# Reading a minibinder's interface with a universal stress protein

The surface in question belongs to a universal stress protein from Flavobacteriaceae. It takes in the exposed edge of a β-sheet, a neighbouring helix with aromatic and charged side chains, and a stretch rich in leucine and phenylalanine. A 68-residue minibinder covers it, laying a short strand along the sheet and its third helix beside the target's helix.

Target sequence: MKNILVAIGQTKDAEKLIAQAVKFASYSNGKIWIIHVATPDPDSLIGRESGPQFIYDQRAENRKKEAAFIQNLAQAITQNHNIEAESILVQGAVSKVIREKVDKFNIDLVIAGHRRKDFLYNLFTANNKKDLVDELNVPLLAVPLH

Starting binder: DELLYLFYGAYKSKKYRELLKEYIDAIENGASSEKIYNVLQKLKRFFKSEGNETAVEVAEFLLSELEQ

The two are predicted to dock like this:
């Protein structure tokens, strides 16, 4: 059984990424982990508790909505395809978080989206900064997004 | 332009980077299914020689998708 990690950055990309993950999980008899990496709140870069209280309440509510969204995606995968699926919502740098979860959950394959022609450029400019492709020790299936 | 699918761990192999470039170029230039099939077979053989079981399985999956 293969452990498959699906990284979803934007809600609009979820359907395409999940479709590919379901195809491979069906082929490999695998389990799906859905991860969304939330970026840090920009206002927290200035200091803690700066800003009106309704802003903090709204941010907590937005995180709850993000968590519910990926939980519903995981439930739908199981209900519609009879494939075991779980959801993960975390904050942090995308590459670091993904590597940590790959190790924690013994992930065999990462599925992630990419936009167009930057892919070759990123492979050949690794000396400028590290990216997910260069530092990931398991296969990555990149799905083009429009 | 609809499918680009490639997978890769941290590779230091020049052979892999050449095969990956060939695969990406074929997809981005709209190469025939036959050419994409041939490059995927090269990638599969490479992953098999490296003992990378999951990468072989992904290559086999992509090959099965081409046959549809």
């Amino acid at each position: 059984m293969k452990n498959i990690l699906v990284a979803i950055g934007q809600t609009k990309d979820a359907e395409k990424l999940i479709a590919q993950a379901v195809k491979f999980a069906s082929y490999s008899n695998g389990k799906i982990w859905i991860i969304h990496v939330a970026t840090p709140d920009p206002d927290s870069l200035i200091g803690r508790e700066s800003g009106p209280q309704f802003i903090y309440d709204q941010r907590a509510e937005n995180r709850k909505k993000e968590a519910a969204f990926i939980q519903n995606l995981a439930q739908a995968i199981t209900q519609n395809h009879n494939i075991e699926a779980e959801s993960i919502l975390v904050q942090g740098a995308v590459s670091k978080v993904i590597r940590e979860k790959v190790d924690k959950f013994n992930i065999d394959l990462v599925i992630a989206g990419h936009r167009r022609k930057d892919f070759l450029y990123n492979l050949f400019t690794a000396n400028n900064k590290k990216d997910l492709v260069d530092e990931l020790n398991v296969p990555l299936l990149a799905v083009p997004l429009h | 332009d609809e499918l680009l699918y490639l997978f890769y761990g941290a590779y230091k192999s020049k052979k892999y980077r050449e095969l990956l470039k060939e695969y990406i170029d074929a997809i981005e230039n709209g190469a025939s299914s036959e050419k994409i099939y041939n490059v995927l077979q090269k990638l599969k053989r490479f992953f098999k020689s490296e003992g990378n079981e999951t990468a072989v399985e992904v290559a086999e999956f992509l090959l099965s998708e081409l046959e549809q």

All structures here, and all statements about binding, come from computation rather than experiment. Each round makes substitutions in the template, meaning the leading design at that point, and is judged against it.

## The third helix and the target's aromatic patch

Round 1 changes the binder's Arg17 to Leu in the first helix and Phe61 to Leu in the third. Computed binding goes down. Leu17 touches the target's Phe124 but gives up arginine's salt bridge to Asp134 and hydrogen bond to the Leu123 backbone. Leu61 keeps the ring's partners, target Lys23, Phe24 and Tyr27, yet the binder moves and loses its polar links to target Lys2. Either substitution could be responsible.

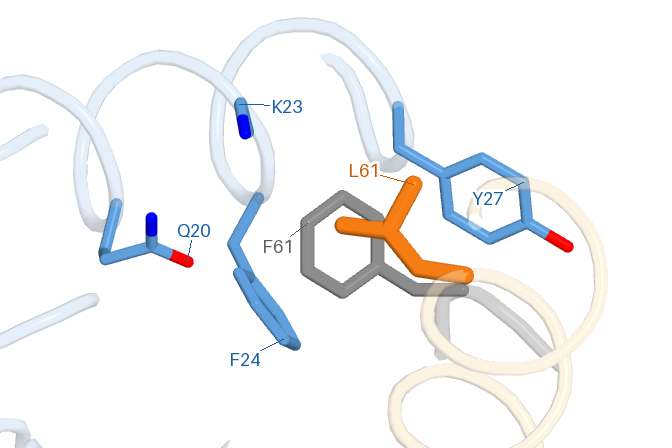
Phe61 to Leu beside target Lys23, Phe24 and Tyr27, with the old side chain gray, the new one orange and the target's residues blue. These views use one predicted model apiece and draw its polar contacts as dashes; the text goes by what most predictions agree on, which may be fewer bonds.

In round 2, Leu4 to Thr, in the binder's opening loop, comes with Phe61 to Met. The pair is expected to hurt. Thr4 meets the target's Leu141, where leucine only grazed Pro144, and Met61 retains the same neighbours. Again the binder settles differently and lets go of target Lys2, so the starting design remains the template.

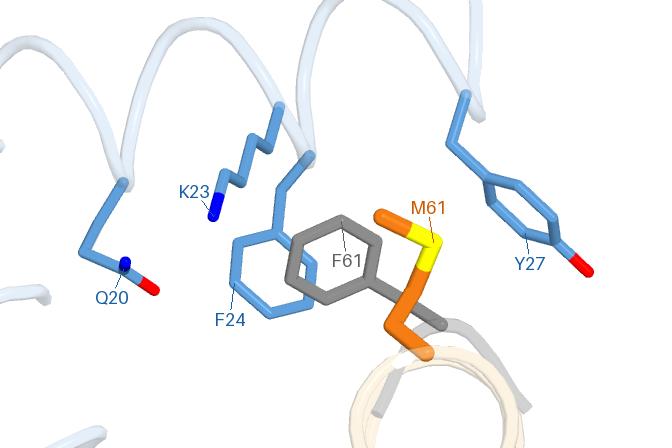
Phe61 to Met near target Gln20, Lys23, Phe24 and Tyr27.

Round 3 takes Glu57 to Ile in the third helix, and predicted affinity is higher. Glutamate formed a salt bridge with the target's Lys2 while lying against Phe24, Tyr27 and Ser28. Isoleucine keeps only the aromatic partners, and the binder's Glu60 now reaches Tyr27 too. A hydrocarbon side chain probably suits these rings well enough to outweigh the lost charge pair. This design becomes the template.

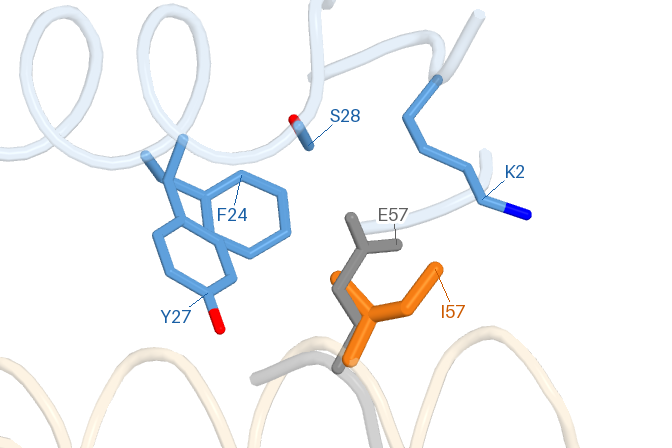
Glu57 to Ile among target Lys2, Phe24, Tyr27 and Ser28.

Round 4 combines Asn38 to Arg in the second helix with Val58 to Ile in the third. Together they are predicted to stabilize the complex. Position 38 makes no lasting contact with the target in either form. Ile58 keeps valine's partners, target Phe24, Leu109 and Leu141, and adds Pro139, which the binder's Thr54 releases. The extra carbon plausibly fills this hydrophobic space better, though it is not tested alone. Both substitutions are carried forward.

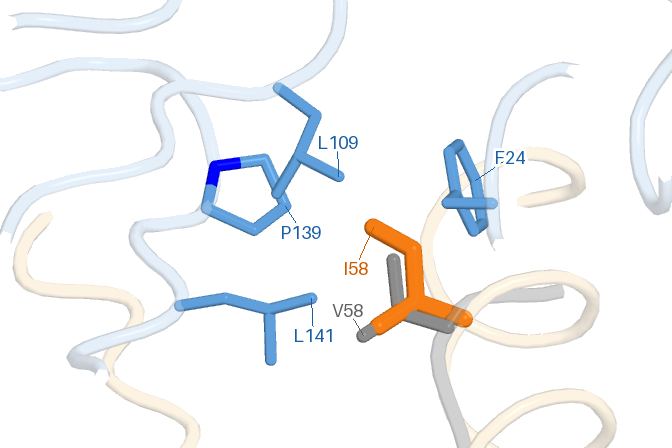
Val58 to Ile with target Phe24, Leu109, Pro139 and Leu141.

## The sheet edge and its flanking loops

Round 5 tries Leu4 to Met with Leu62 to His, in the third helix. Computed binding drops sharply. In the template, both leucines rest against the target's Leu141. Met4 holds on to target Gln20 and Val143 but leaves Leu141, and the more polar His62 hardly reaches it. Uncovering this hydrophobic residue is a likely cost, and the template stays.

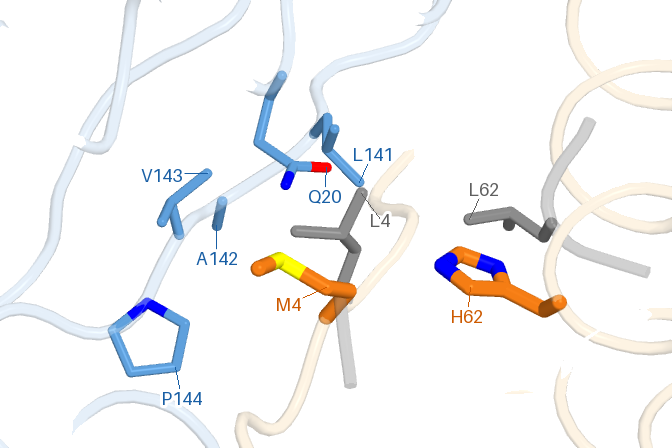
Leu4 to Met and Leu62 to His around target Gln20, Leu141 and Val143.

For round 6, the substitutions are Leu4 to Pro and, in the binder's strand, Phe7 to Tyr. Predicted affinity is lower, so neither is kept. Proline preserves leucine's contacts. Tyr7 keeps the backbone hydrogen bond to target Leu140 and gains a hydrogen bond to Asp134, but loses the phenylalanine's contacts with Phe119, Leu120 and Ala142. The cost could lie there or in proline's constraint on the backbone.

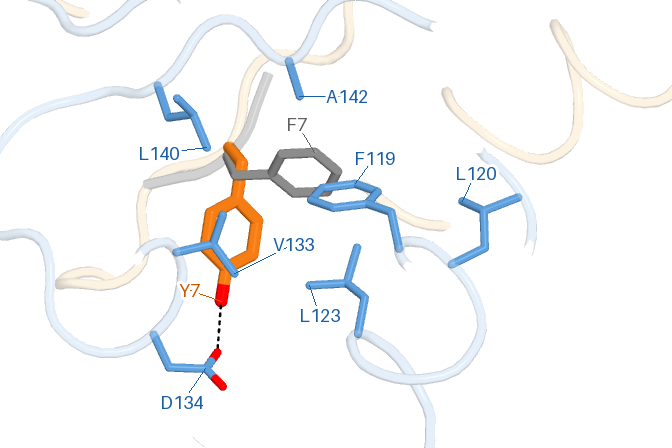
Phe7 to Tyr among target Phe119, Leu120, Leu123, Asp134 and Leu140.

Round 7 brings together Phe7 to Tyr, Gly9 to Arg in the loop after the strand, and Arg17 to Ile. The combination is expected to help. Here Tyr7 hydrogen-bonds to the target's His114 and lies against Tyr121, Thr125, Leu140 and Ala142. Where glycine only skimmed the surface, Arg9 hydrogen-bonds to the target's Leu123 backbone and leans on Phe124. Arg17 was by now merely brushing Phe124, and Ile17 has no regular partner.

Arg9 thus supplies the backbone bond that Arg17 made in the starting design. Tyrosine's different surroundings in rounds 6 and 7 suggest that its value depends on context. All three substitutions enter the template, with no way to divide the credit.

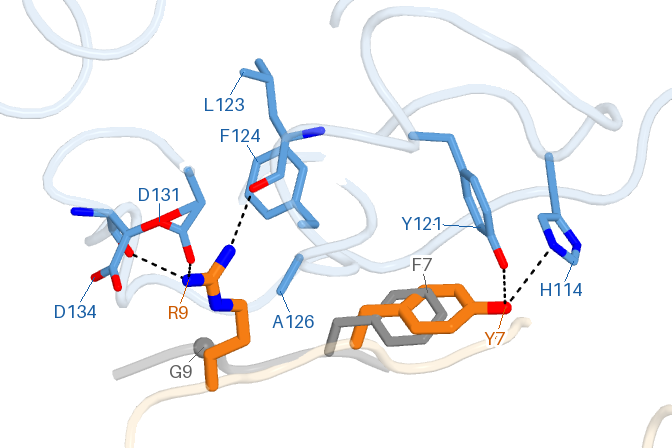
Phe7 to Tyr and Gly9 to Arg near target His114, Tyr121, Leu123 and Phe124.

Round 8 pairs Leu4 to Met with a return of Arg9 to Gly, which is predicted to destabilize the complex severely. Methionine again misses the target's Leu141, while glycine has no side chain to hold Leu123 and Phe124. The binder's Glu2 also parts from target His146. With anchors apparently weakened at both ends of the strand, the variant is dropped.

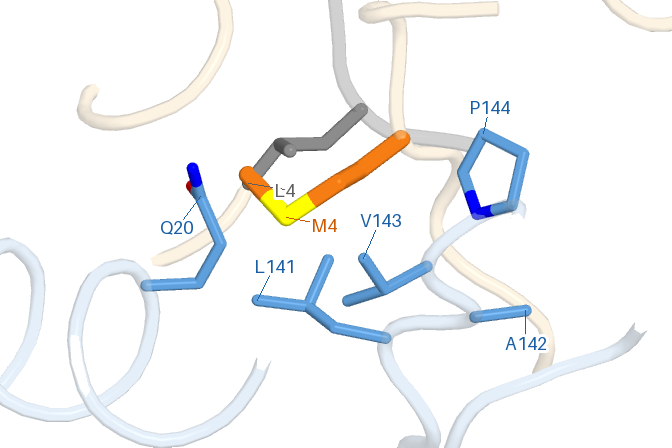
Leu4 to Met beside target Gln20, Leu141 and Val143.

Round 9 changes Leu4 to Glu and Ala10 to Gly, in the loops on either side of the strand. Predicted affinity is much lower. Glu4 hydrogen-bonds to the target's Gln20 and still touches Leu141, but loses Val143. Position 10 is marginal either way. The binder's Leu6, Ile58 and Leu62 all come away from Leu141, perhaps because a nearby charge, or a looser glycine loop, unsettles the cluster. The template is unchanged.

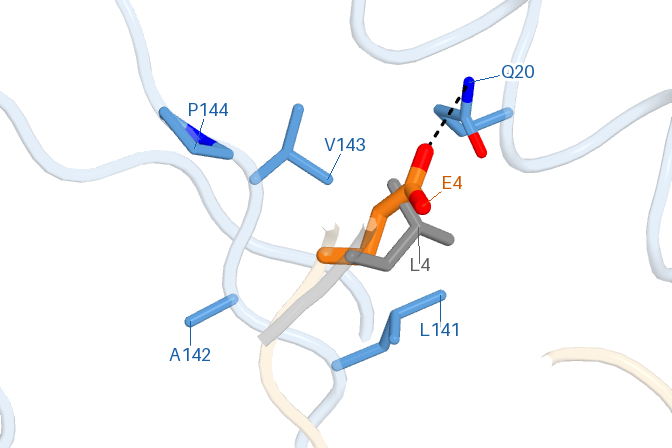
Leu4 to Glu facing target Gln20, Leu141 and Val143.

In round 10, the strand's Leu6 to Phe is tested alone, and computed binding goes down. Leucine sits against the target's Leu141, whereas the ring goes to Pro139. New contacts elsewhere, including binder Tyr5 with target Leu120, do not compensate. Being hydrophobic seems insufficient here without the shape to meet Leu141, and leucine stays.

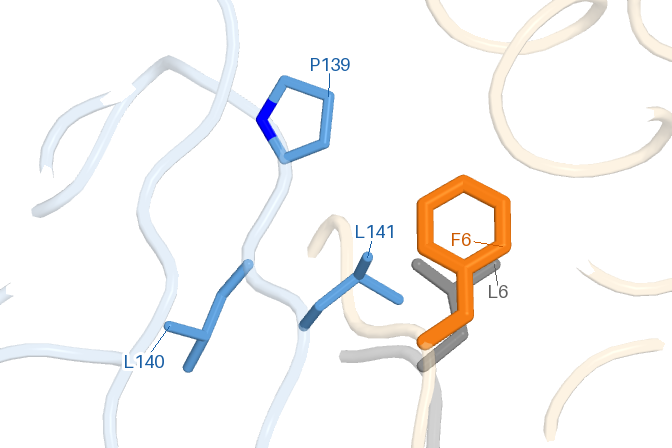
Leu6 to Phe along target Pro139, Leu140 and Leu141.

## Where helix and strand share the surface

Round 11 makes one substitution, Phe61 to Met. It is expected to hurt considerably. In the current template the ring spans target Lys23, Phe24, Tyr27 and Leu141, linking the target's helix to its sheet. Methionine keeps the helix contacts but misses Leu141, and as the binder repositions, its Leu6 loses that residue too. A broad, rigid ring appears to brace the interface in a way a flexible chain cannot, so Phe61 is retained.

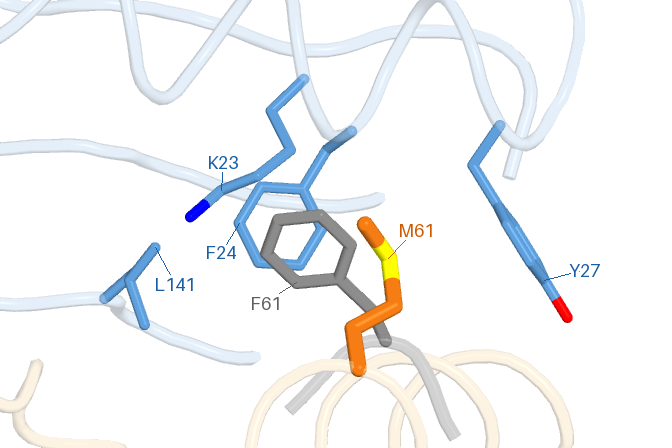
Phe61 to Met with target Lys23, Phe24, Tyr27 and Leu141.

Round 12 changes Leu4 to Val and Ile57 to Val. Computed binding falls steeply, and the template stands. Val4 still meets target Gln20, Leu141 and Val143, and Val57 still meets Phe24 and Tyr27. Binder Glu2 loses target Pro144 and Tyr7 loses Ala142, but other contacts appear. Smaller side chains may fit less snugly, although the contacts alone do not explain so large a fall.

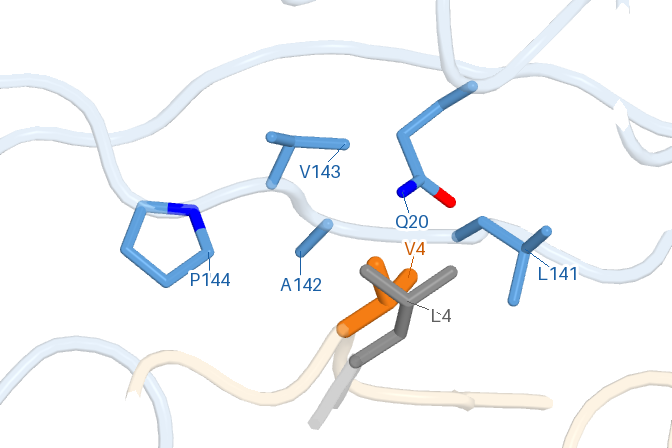
Leu4 to Val near target Gln20, Leu141 and Val143.

Two strand substitutions make up round 13, Tyr5 to Leu and Tyr7 to Gln. They are predicted to destabilize the complex. The backbone hydrogen bonds to target Ala142 and Leu140 survive, but the side chains find other partners. Leu5 trades His114 and Pro144 for Phe119 and Leu120. Gln7 loses the hydrogen bond to His114 and turns toward Leu123 and Val133. Strand pairing alone seems not to replace what the rings provide, and both tyrosines remain.

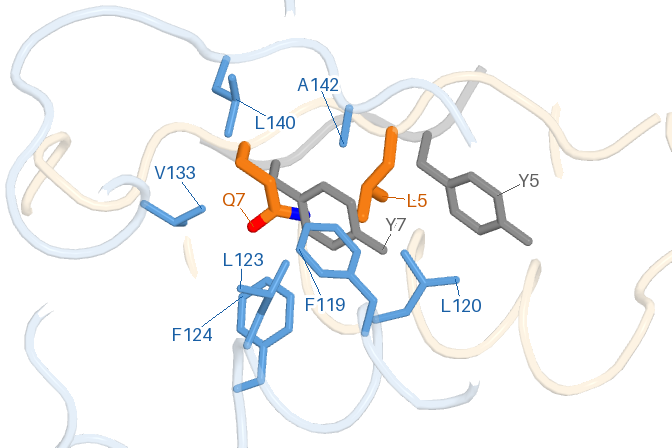
Tyr5 to Leu and Tyr7 to Gln among target Phe119, Leu120, Leu123, Val133 and Leu140.

Round 14 alters the loop after the strand, with Tyr8 to Trp and Ala10 to Thr. Predicted affinity is far lower. Trp8 keeps the target's Val138 and Pro139 but loses Asn137, which Thr10 now contacts more fully than alanine did. Binder Tyr7 also slips off target Ala142. Added bulk may disturb the loop's fit, but the contacts offer no clear explanation. Neither substitution is adopted.

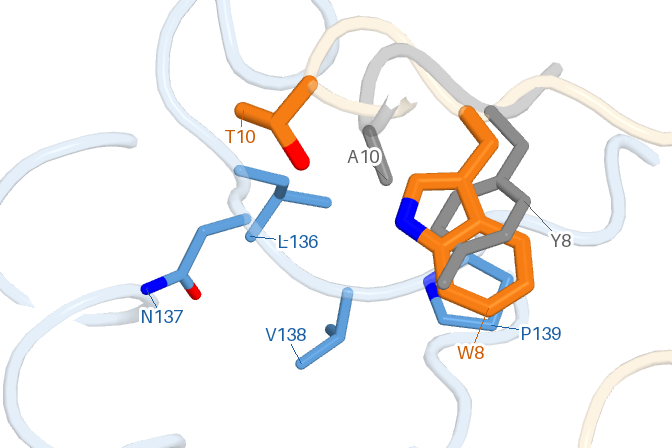
Tyr8 to Trp and Ala10 to Thr beside target Asn137, Val138 and Pro139.

In round 15, Phe61 to Leu accompanies Ser64 to Val, both in the third helix. The pair is expected to hurt badly and is set aside. Leu61 reaches target Phe24 and Tyr27 but neither Lys23 nor Leu141, and the binder's Leu6 loses Leu141 as well. Ser64 only brushed target Tyr27, and Val64 makes no consistent contact.

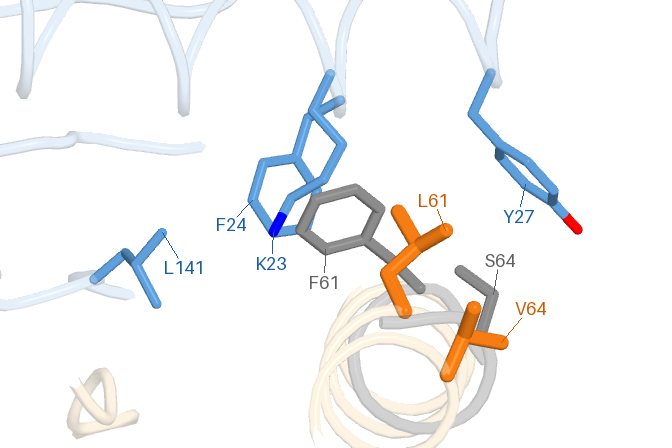
Phe61 to Leu and Ser64 to Val near target Lys23, Phe24, Tyr27 and Leu141.

Round 16 tests Ser64 to Val by itself. Computed binding is essentially unchanged, so the template keeps serine. Valine now rests against the target's Tyr27, but this peripheral contact seems to add little. That points to the loss of the Phe61 ring as the main problem in round 15.

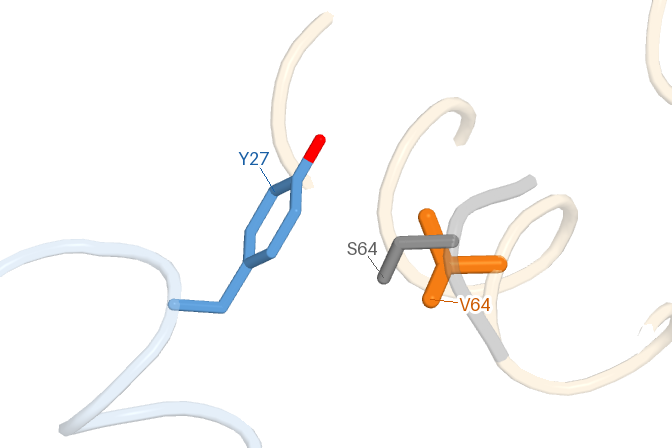
Ser64 to Val next to target Tyr27.

Round 17 takes the strand's Leu6 to Arg, and predicted affinity is much lower. Like phenylalanine earlier, arginine leaves the target's Leu141 for Pro139. The binder also shifts, and its Glu2 loses both a salt bridge to target Lys16 and a hydrogen bond to His146. A long, charged side chain is probably a poor match for this hydrophobic site, and it is not kept.

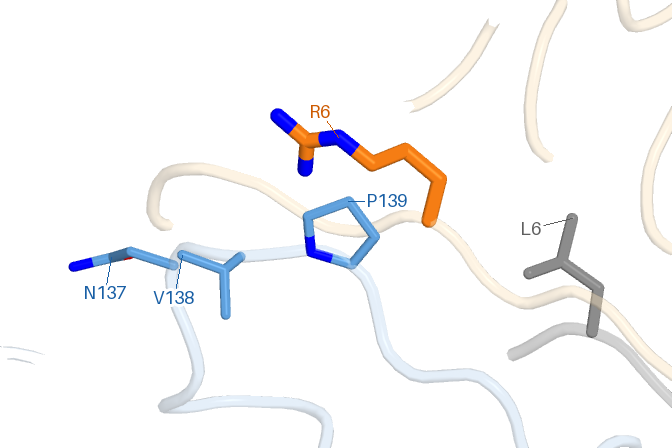
Leu6 to Arg near target Asn137, Val138 and Pro139, with the earlier binder superimposed on the new pose.

## The interface as a whole

The best design is the template from round 7, with far higher predicted affinity than the start and a confidently modelled interface. It carries Phe7 to Tyr, Gly9 to Arg, Arg17 to Ile, Asn38 to Arg, Glu57 to Ile and Val58 to Ile.

Final binder: DELLYLYYRAYKSKKYIELLKEYIDAIENGASSEKIYRVLQKLKRFFKSEGNETAVIIAEFLLSELEQ

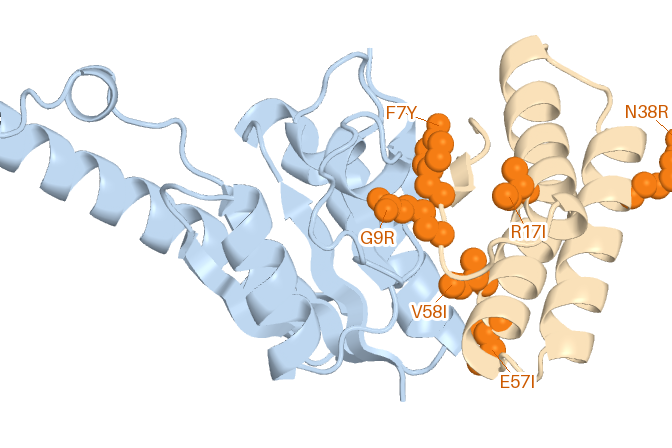
The final complex, with the target pale blue, the binder pale orange and side chains that differ from the start as orange spheres.

The predictions favor a hydrophobic cluster around the target's Leu141, made by binder Leu4, Leu6, Ile58, Phe61 and Leu62. The clearest preferences, from single substitutions, are for leucine at 6, an aromatic ring at 61, and isoleucine over glutamate at 57, against target Phe24 and Tyr27. Every replacement of Leu4 lowers computed binding, though always alongside another change.

Along the sheet, the favored arrangement pairs the binder's backbone with target Leu140 and Ala142, sets Tyr5 and Tyr7 against His114, and places Tyr8 by Pro139. Arg9 reaches the target's Leu123 backbone. At the rim, binder Glu2, Thr54 and Glu65 provide polar links to target Lys16, Lys2 and Lys23, respectively.

The predictions argue against putting charged or polar side chains around Leu141, shrinking the hydrophobic anchors, or swapping in a bulkier residue that turns away from Leu141.